# Recognition of the pyrophosphatase PpaX by a helical minibinder

A histidine set between two prolines in a surface loop was the landmark of this site on PpaX, a bacterial pyrophosphatase. Facing it was a 63-residue minibinder with three helices. No experiment supported the structures or binding outcomes described here; all were computed predictions.

Target sequence: MKLVLFDCDGTLVDSQHVIVAAMTRAFARAELALPPREAVLGIVGLSLVEAMRRLGDDDPHFPAERLADLYREAFRELRTEPGFFEPLFPGVRGVLDKLSAREDVLLGIATGKSQRGVAAVLGHHGLDGRFVTIQTADDAPSKPHPAMVLQAMAATGVHAEDTVLIGDTSFDMVMARAAGARAIGVTWGYHPRETLRQSGAERLVSDADTLVGVIDEMWEPVA

Starting binder: SYKFSASHFQNPKWLKLWMKYIPKLQKEAAELFKNGGSAKKAIELWEKYYDAFEKEAEKKFKK

Backbone model:
């Protein structure tokens, strides 16, 4: 039995426009200057309060918790507005379909989103019931703490050597390796290739259509 | 919730140091699970290693 864990933002869903829009509203409402787009996208994957702390350079006077509340409000507003758009990345649905068809594979999620946020994404894309474990910011310390992966392994009974995390950030790579799980970096998300490699990615994938094959190679012994 | 600084893992020198702790952490976690350990116990093990790492990094990389 194998466990394949996915990050959500930057891995399954292309959420960059919605995240930047929600950050723009949150910072404007807090009367703070919006950080550069690259800085905003660079912290995607962290739990929301940790992401805000990082955007404030860990300054204890920076209003990270207030910004997190304002961001949650802004994201809820955006979800109901015309033009809300959070598509799956190209090829991702095919990957999930192929893996779901395998009796030896369990799917899970490890995300900085809340349980409510994940449920909204899955419902929107018709992916309800695909994932046997959903680990979120509601359930664990922020990435790169390994708790999400450790809890997913415990919930499924799958051991670290049979577990792989698919993610797009250094936070994902560090988290997976700290849990003893395998790590695949996808290059279509928010962190650059070099960052993923330096953070412990064992393989890098740029085309989702190749991901299932790379996953299978990863569990095969090296000759 | 356990509190830690995620920014430490974005600093290249600190990340490189952390990656040196990983093999030992993984070995101890494997022993823990072999002896009927839990996710809670593995989390506590990680937190112990993070505390040691943070102390060493502060010593090596003076501000």
């Amino acid at each position: 039995m194998k466990l394949v864990l996915f990050d959500c933002d930057g891995t399954l869903v292309d959420s960059q426009h919605v995240i930047v829009a929600a950050m723009t509203r949150a910072f404007a409402r807090a009367e703070l200057a919006l950080p550069p787009r690259e800085a905003v996208l660079g912290i995607v994957g962290l739990s929301l309060v940790e992401a805000m702390r990082r955007l404030g350079d860990d300054d204890p006077h920076f209003p990270a918790e207030r910004l997190a509340d304002l961001y949650r409000e802004a994201f809820r507003e955006l979800r109901t507005e015309p033009g809300f758009f959070e598509p799956l990345f190209p090829g991702v649905r095919g990957v999930l379909d192929k893996l779901s068809a395998r009796e030896d594979v369990l799917l899970g999620i490890a995300t900085g989103k809340s349980q409510r946020g994940v449920a909204a994404v899955l419902g929107h894309h018709g992916l309800d019931g695909r994932f046997v474990t959903i680990q979120t910011a509601d359930d664990a310390p922020s990435k790169p703490h390994p708790a999400m992966v450790l809890q997913a392994m415990a919930a499924t009974g799958v051991h670290a050597e049979d577990t792989v995390l698919i993610g797009d950030t250094s936070f994902d790579m560090v988290m997976a390796r700290a849990a003893g799980a395998r790590a695949i970096g996808v290059t279509w998300g928010y962190h650059p290739r070099e960052t993923l490699r330096q953070s412990g990615a064992e393989r890098l994938v740029s085309d989702a259509d190749t991901l299932v094959g790379v996953i299978d190679e990863m569990w095969e012994p090296v000759a | 919730s356990y509190k830690f600084s995620a920014s430490h893992f974005q600093n290249p020198k600190w990340l490189k140091l952390w990656m040196k702790y990983i093999p030992k952490l993984q070995k101890e976690a494997a022993e823990l699970f072999k002896n009927g350990g839990s996710a809670k116990k593995a989390i506590e093990l990680w937190e112990k290693y993070y505390d040691a790492f943070e102390k060493e990094a502060e010593k090596k990389f003076k501000k």

The landmark was His145, which like every residue numbered above 63 belonged to the target. At the start, the binder's N-terminal loop and first helix touched the histidine's loop, Phe171 and Val174, as well as the target's Leu46, Arg54 and Asp58. The second helix ran past Ser199, Arg177 and Ala178, and the third covered His145 to Ala147 and Leu150. Each variant was made from, and compared with, the best design up to that point, called the template.

## 1. Phe4 to His and Ser7 to Glu

Changing Phe4 to His and Ser7 to Glu brought a large predicted loss. In the binder's opening loop, Phe4 had rested against Ser142, Pro144 and His145, while Ser7, in the first helix, had touched target Arg54 and hydrogen-bonded to target Asp58. The variant could not be placed reliably. A more polar ring or a carboxylate near that aspartate might have been responsible.

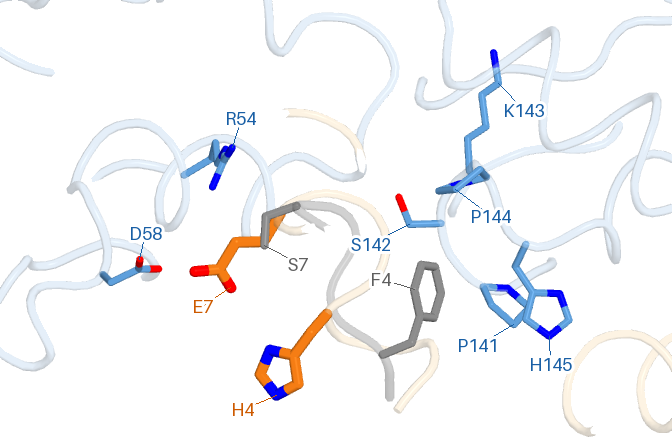
Phe4 to His and Ser7 to Glu near target Arg54, Asp58, Pro144 and His145, with old side chains gray, new ones orange and target residues blue. These views use one predicted model apiece and draw its polar contacts as dashes; a bond that most other predictions lack is treated as absent in the text.

## 2. Ile43 to Tyr

Ile43 to Tyr, in the third helix, also gave a large predicted loss. The isoleucine had lain against His145 and Ala147. No dependable binding geometry emerged with tyrosine, suggesting that its long, rigid ring was a poor substitute for a compact aliphatic group.

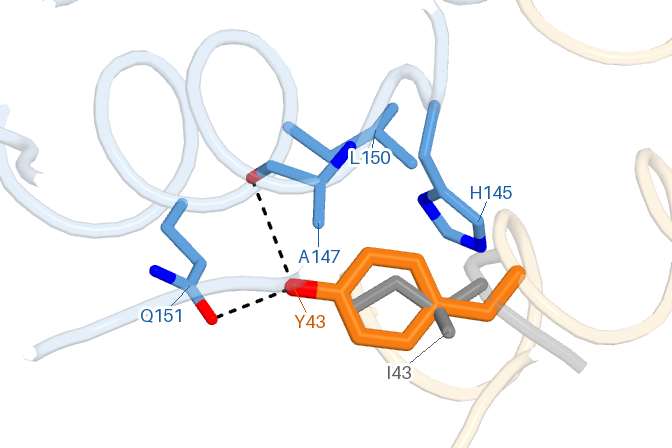
Ile43 to Tyr beside target His145, Ala147, Leu150 and Gln151.

## 3. Ala29 to Leu

Predicted binding was essentially unchanged by Ala29 to Leu, and the change was not kept. Alanine, in the second helix, had made no consistent contact, and leucine only grazed Leu150, Met153 and Ala179. Binder Tyr2 and Phe33 gained packing, but hydrogen bonds to target Asp58 and His145 disappeared, so the effects may have cancelled.

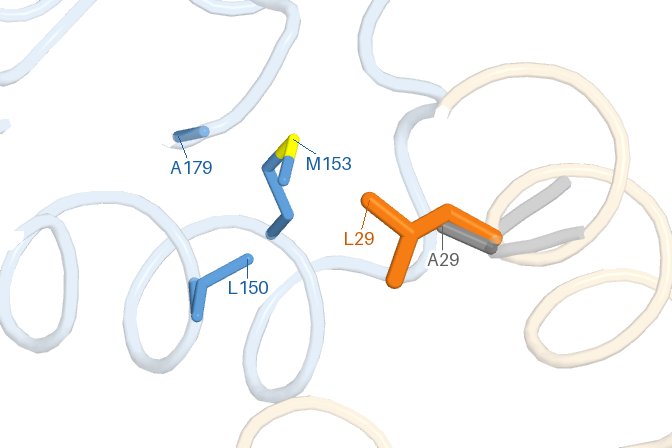
Ala29 to Leu near target Leu150, Met153 and Ala179, with the old binder superimposed on the new pose.

## 4. Phe9 to Trp and Ile22 to Leu

Together, Phe9 to Trp and Ile22 to Leu produced a large predicted gain, and both entered the template. In the first helix, Trp9 kept phenylalanine's contacts with Pro144 and Val174, reached Phe171 and added a backbone hydrogen bond with Ser170. In the second, residue 22 moved from Ala178 to Arg177.

The binder shifted as well, bringing its Gln10 against His191 and its Leu15 against Gln198, while Phe4 left Ser142 and His145. The broader indole plausibly covered the nonpolar patch more fully, although neither change was tested alone.

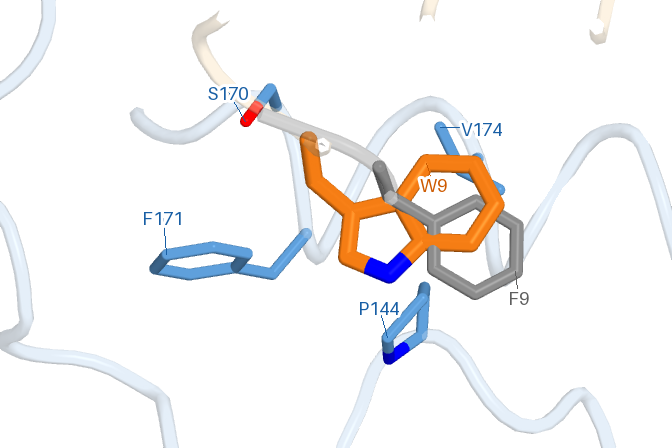
Phe9 to Trp among target Pro144, Ser170, Phe171 and Val174.

## 5. Ile43 to Tyr

On the new template, Ile43 to Tyr again caused a large predicted loss. Tyrosine retained His145 and Ala147, touched Leu150 and hydrogen-bonded to Gln151, while binder Ala39 lost contact with Leu150. The ring may have made its extra contacts at the expense of the fit of the surrounding helix.

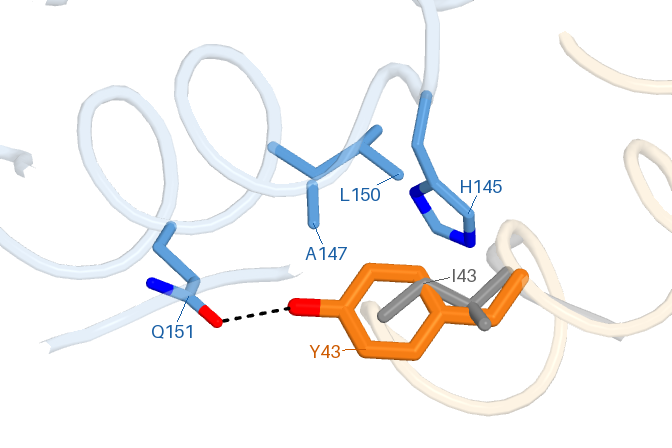
Ile43 to Tyr with target His145, Ala147, Leu150 and Gln151.

## 6. Leu25 to Gln

A large predicted loss followed the change of Leu25 to Gln. From the middle of the second helix, leucine had pressed against Ala178. Glutamine still did so and also hydrogen-bonded to that residue's backbone. An amide gives up water when it enters an interface, and the new bond probably failed to repay that cost.

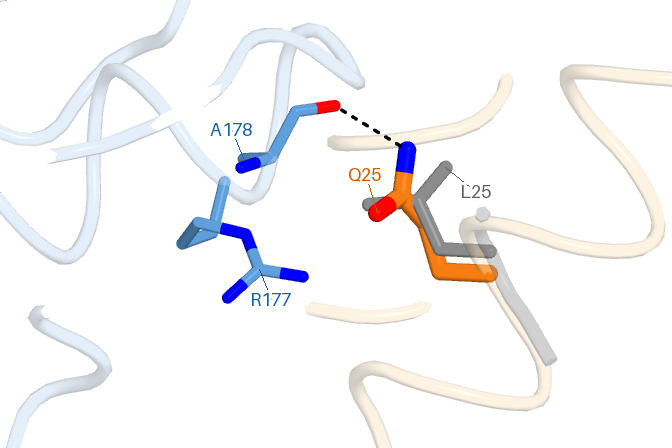
Leu25 to Gln beside target Arg177 and Ala178.

## 7. Leu22 to Met

Leu22 to Met led to a large predicted loss. Where leucine had met Arg177, methionine also reached Val174, but the binder shifted and its Ala39 parted from Leu150. The flexible, unbranched chain may have encouraged a poorer overall seating, though the local contacts did not explain so steep a drop.

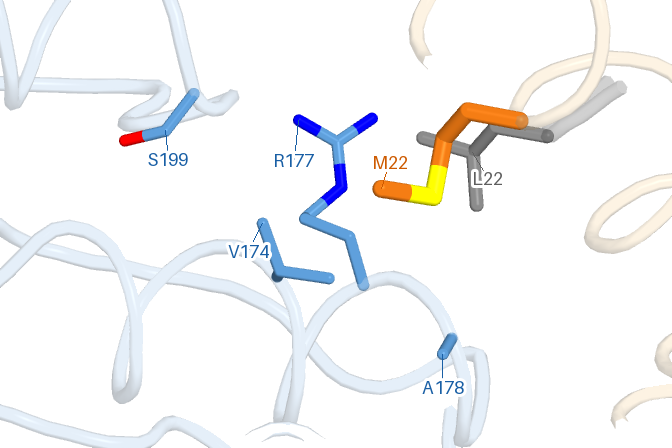
Leu22 to Met near target Val174, Arg177, Ala178 and Ser199.

## 8. Leu15 to Tyr

With Leu15 to Tyr, the predicted loss was large. Leucine had seated the beginning of the second helix against Gln198 and Ser199, and the variant had no well-defined position on the target. There may have been too little room for an aromatic ring.

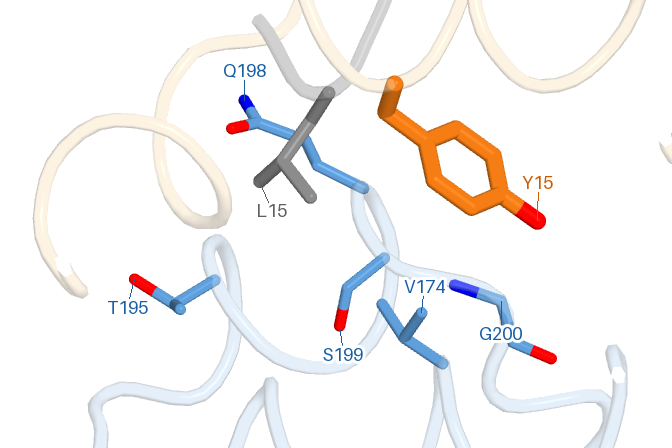
Leu15 to Tyr near target Thr195, Gln198 and Ser199.

## 9. Ile43 to Leu

Changing Ile43 to Leu resulted in a large predicted loss. The side chain kept Ala147 but exchanged His145 for Leu150, and new hydrogen bonds from binder Ser5 and Ser7 did not compensate. Since the two isomers differ only in branching, shape appeared to matter here. Tyrosine had touched His145 and still fared badly, so that contact alone seemed insufficient.

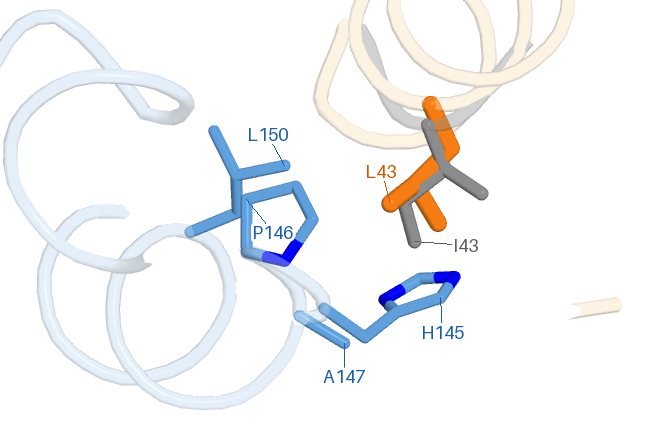
Ile43 to Leu beside target His145, Pro146, Ala147 and Leu150.

## 10. Ser5 to Asp

Ser5 to Asp, in the opening loop, gave a predicted loss. Serine had touched target Asp57. Aspartate formed a salt bridge with target Arg54 but also lay close to target Asp58, and repulsion between the carboxylates probably outweighed the attraction.

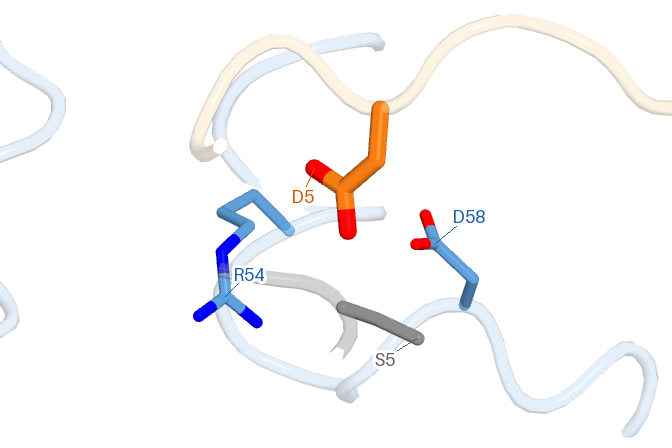
Ser5 to Asp near target Arg54 and Asp58, with the old binder superimposed on the new pose.

## 11. Ala42 to Tyr

The change of Ala42 to Tyr carried a large predicted loss. Alanine's methyl group had sat against Leu150, and no trustworthy complex was obtained with tyrosine. The third helix probably approached the target too closely here to admit a ring.

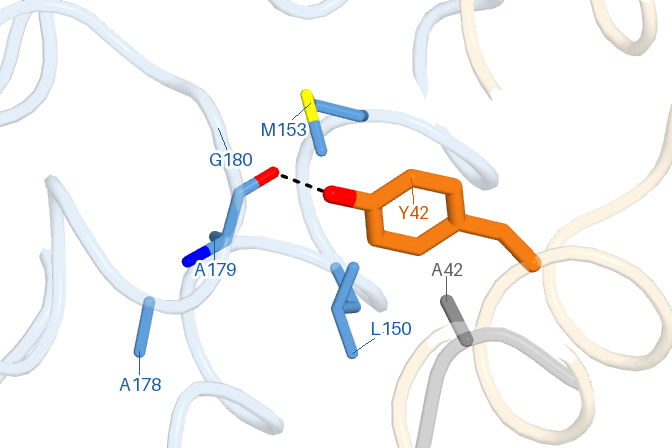
Ala42 to Tyr near target Leu150, Met153, Ala178 and Ala179.

## 12. Ala39 to Val

Ala39 to Val yielded a predicted gain and joined the template. Near the beginning of the third helix, valine preserved alanine's contact with Leu150 and extended it to Gln151. A modest addition of nonpolar bulk apparently filled available space along this target helix.

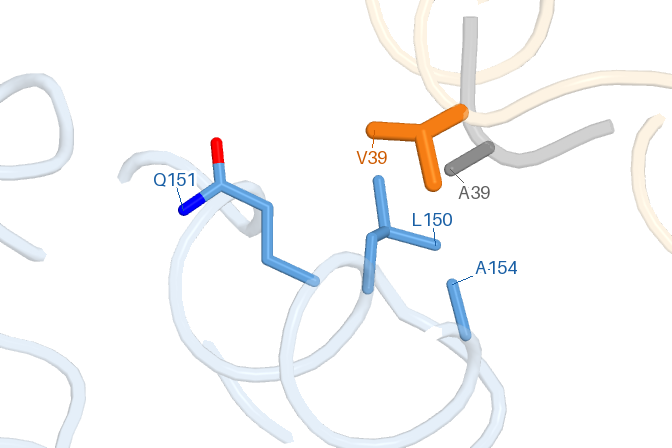
Ala39 to Val beside target Leu150, Gln151 and Ala154.

## 13. Lys13 to Glu and Trp46 to Met

Combining Lys13 to Glu with Trp46 to Met caused a large predicted loss. Binder residue 13 had no lasting target contact in either form. In the third helix, Trp46 had spanned His145, Pro146 and Ala178; methionine gave up His145 and picked up Leu150 and Ala179. The binder shifted, breaking the hydrogen bond from its Gln10 to His191. Removal of the broad indole seemed the likelier cause, but the charge reversal could not be excluded.

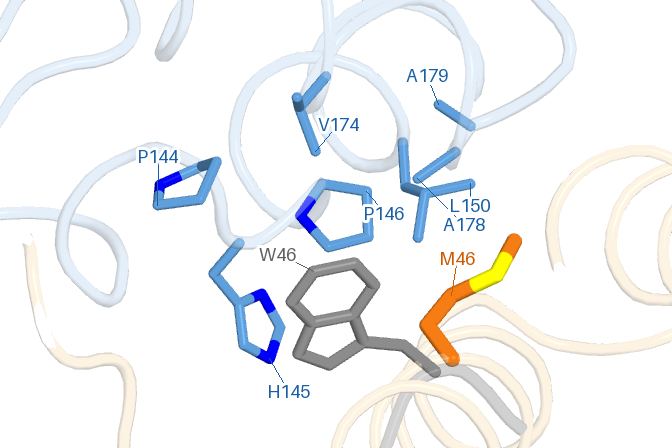
Trp46 to Met among target His145, Pro146, Leu150, Ala178 and Ala179.

## 14. Leu22 to Ser and Leu25 to Lys

A large predicted loss accompanied Leu22 to Ser and Leu25 to Lys. The leucines had covered Arg177 and Ala178 from successive helical turns, whereas neither replacement stayed in contact with the target. Binder Gln26 now leaned on those residues but lost its hydrogen bond to the Arg177 backbone. The pair of polar side chains probably dismantled a hydrophobic ridge on the second helix.

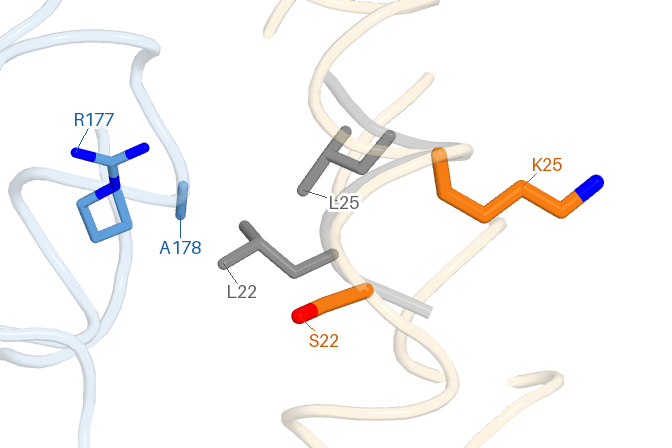
Leu22 to Ser and Leu25 to Lys opposite target Arg177 and Ala178.

## 15. Ala29 to Leu

Made on the template carrying Trp9, Leu22 and Val39, Ala29 to Leu gave a predicted gain and was retained. Alanine had lacked a regular partner, but leucine settled against Ala179, and binder Phe33 gained contact with Ala160. The same change had been neutral in the starting design, so the intervening changes may have positioned the helix to make use of the longer side chain.

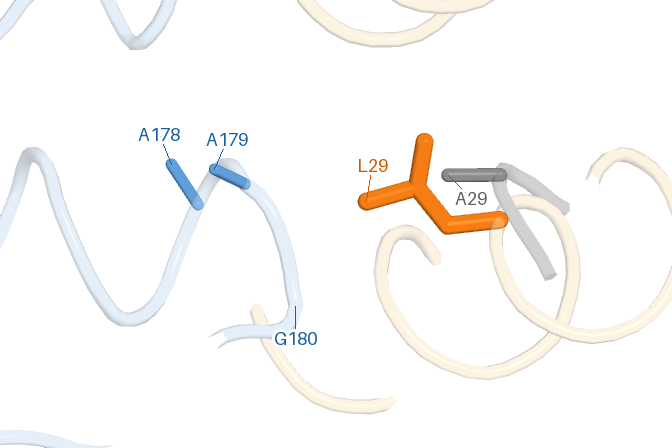
Ala29 to Leu beside target Ala178, Ala179 and Gly180.

## 16. Ser5 to His and Leu22 to Trp

Ser5 to His, paired with Leu22 to Trp, produced a large predicted loss. In this template Ser5 had hydrogen-bonded to target Asp58, and Leu22 had lain against Arg177. The variant found no convincing placement. Crowding by tryptophan or loss of the serine's bond could have contributed, and the two could not be separated.

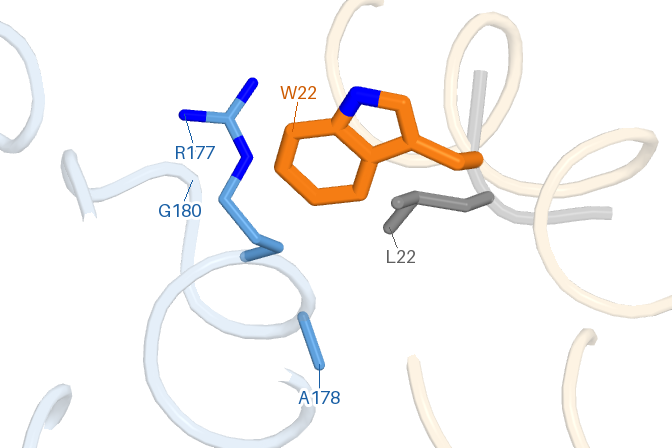
Leu22 to Trp near target Arg177, Ala178 and Gly180.

## The resulting design and the preferences of the site

The best design was variant 15, which combined Phe9 to Trp, Ile22 to Leu, Ala29 to Leu and Ala39 to Val. It showed a large predicted gain over the start, and its interface was modelled with confidence.

Final binder: SYKFSASHWQNPKWLKLWMKYLPKLQKELAELFKNGGSVKKAIELWEKYYDAFEKEAEKKFKK

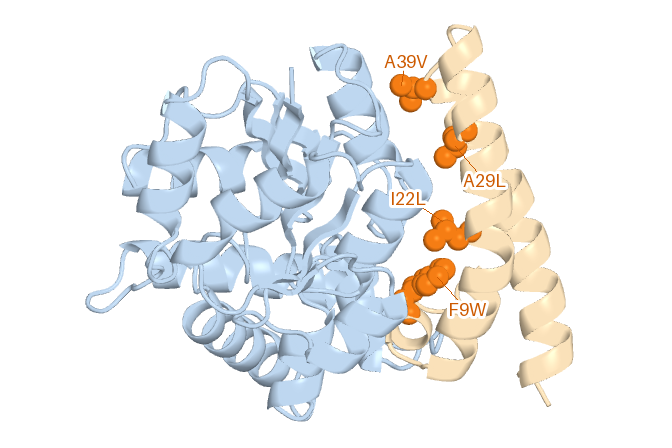
The final complex, with the target pale blue, the binder pale orange and side chains that differ from the start shown as orange spheres.

The predictions favored a largely nonpolar binder face, closely matched in shape to the target. They preferred tryptophan at position 9, over Pro144, Phe171 and Val174, in combination with leucine at 22. Along the second helix they favored leucines at 15, 22, 25 and 29, running from Gln198 and Ser199 to the stretch from Arg177 to Ala179. On the third they favored small side chains against Leu150, namely Val39 and Ala42, with the β-branched Ile43 and the aromatic Trp46 against His145. Binder Ser5, Gln10 and Gln26 supplied modelled hydrogen bonds around this packing.

The predictions argued against tyrosine at 15, 42 or 43, polar replacements in the leucine ridge, and negative charge beside target Asp58. Even similar hydrophobic residues, methionine at 22 and leucine at 43, were disfavored. An added hydrogen bond or salt bridge did not ensure a predicted gain when the side chain supplying it appeared ill suited to its neighbors.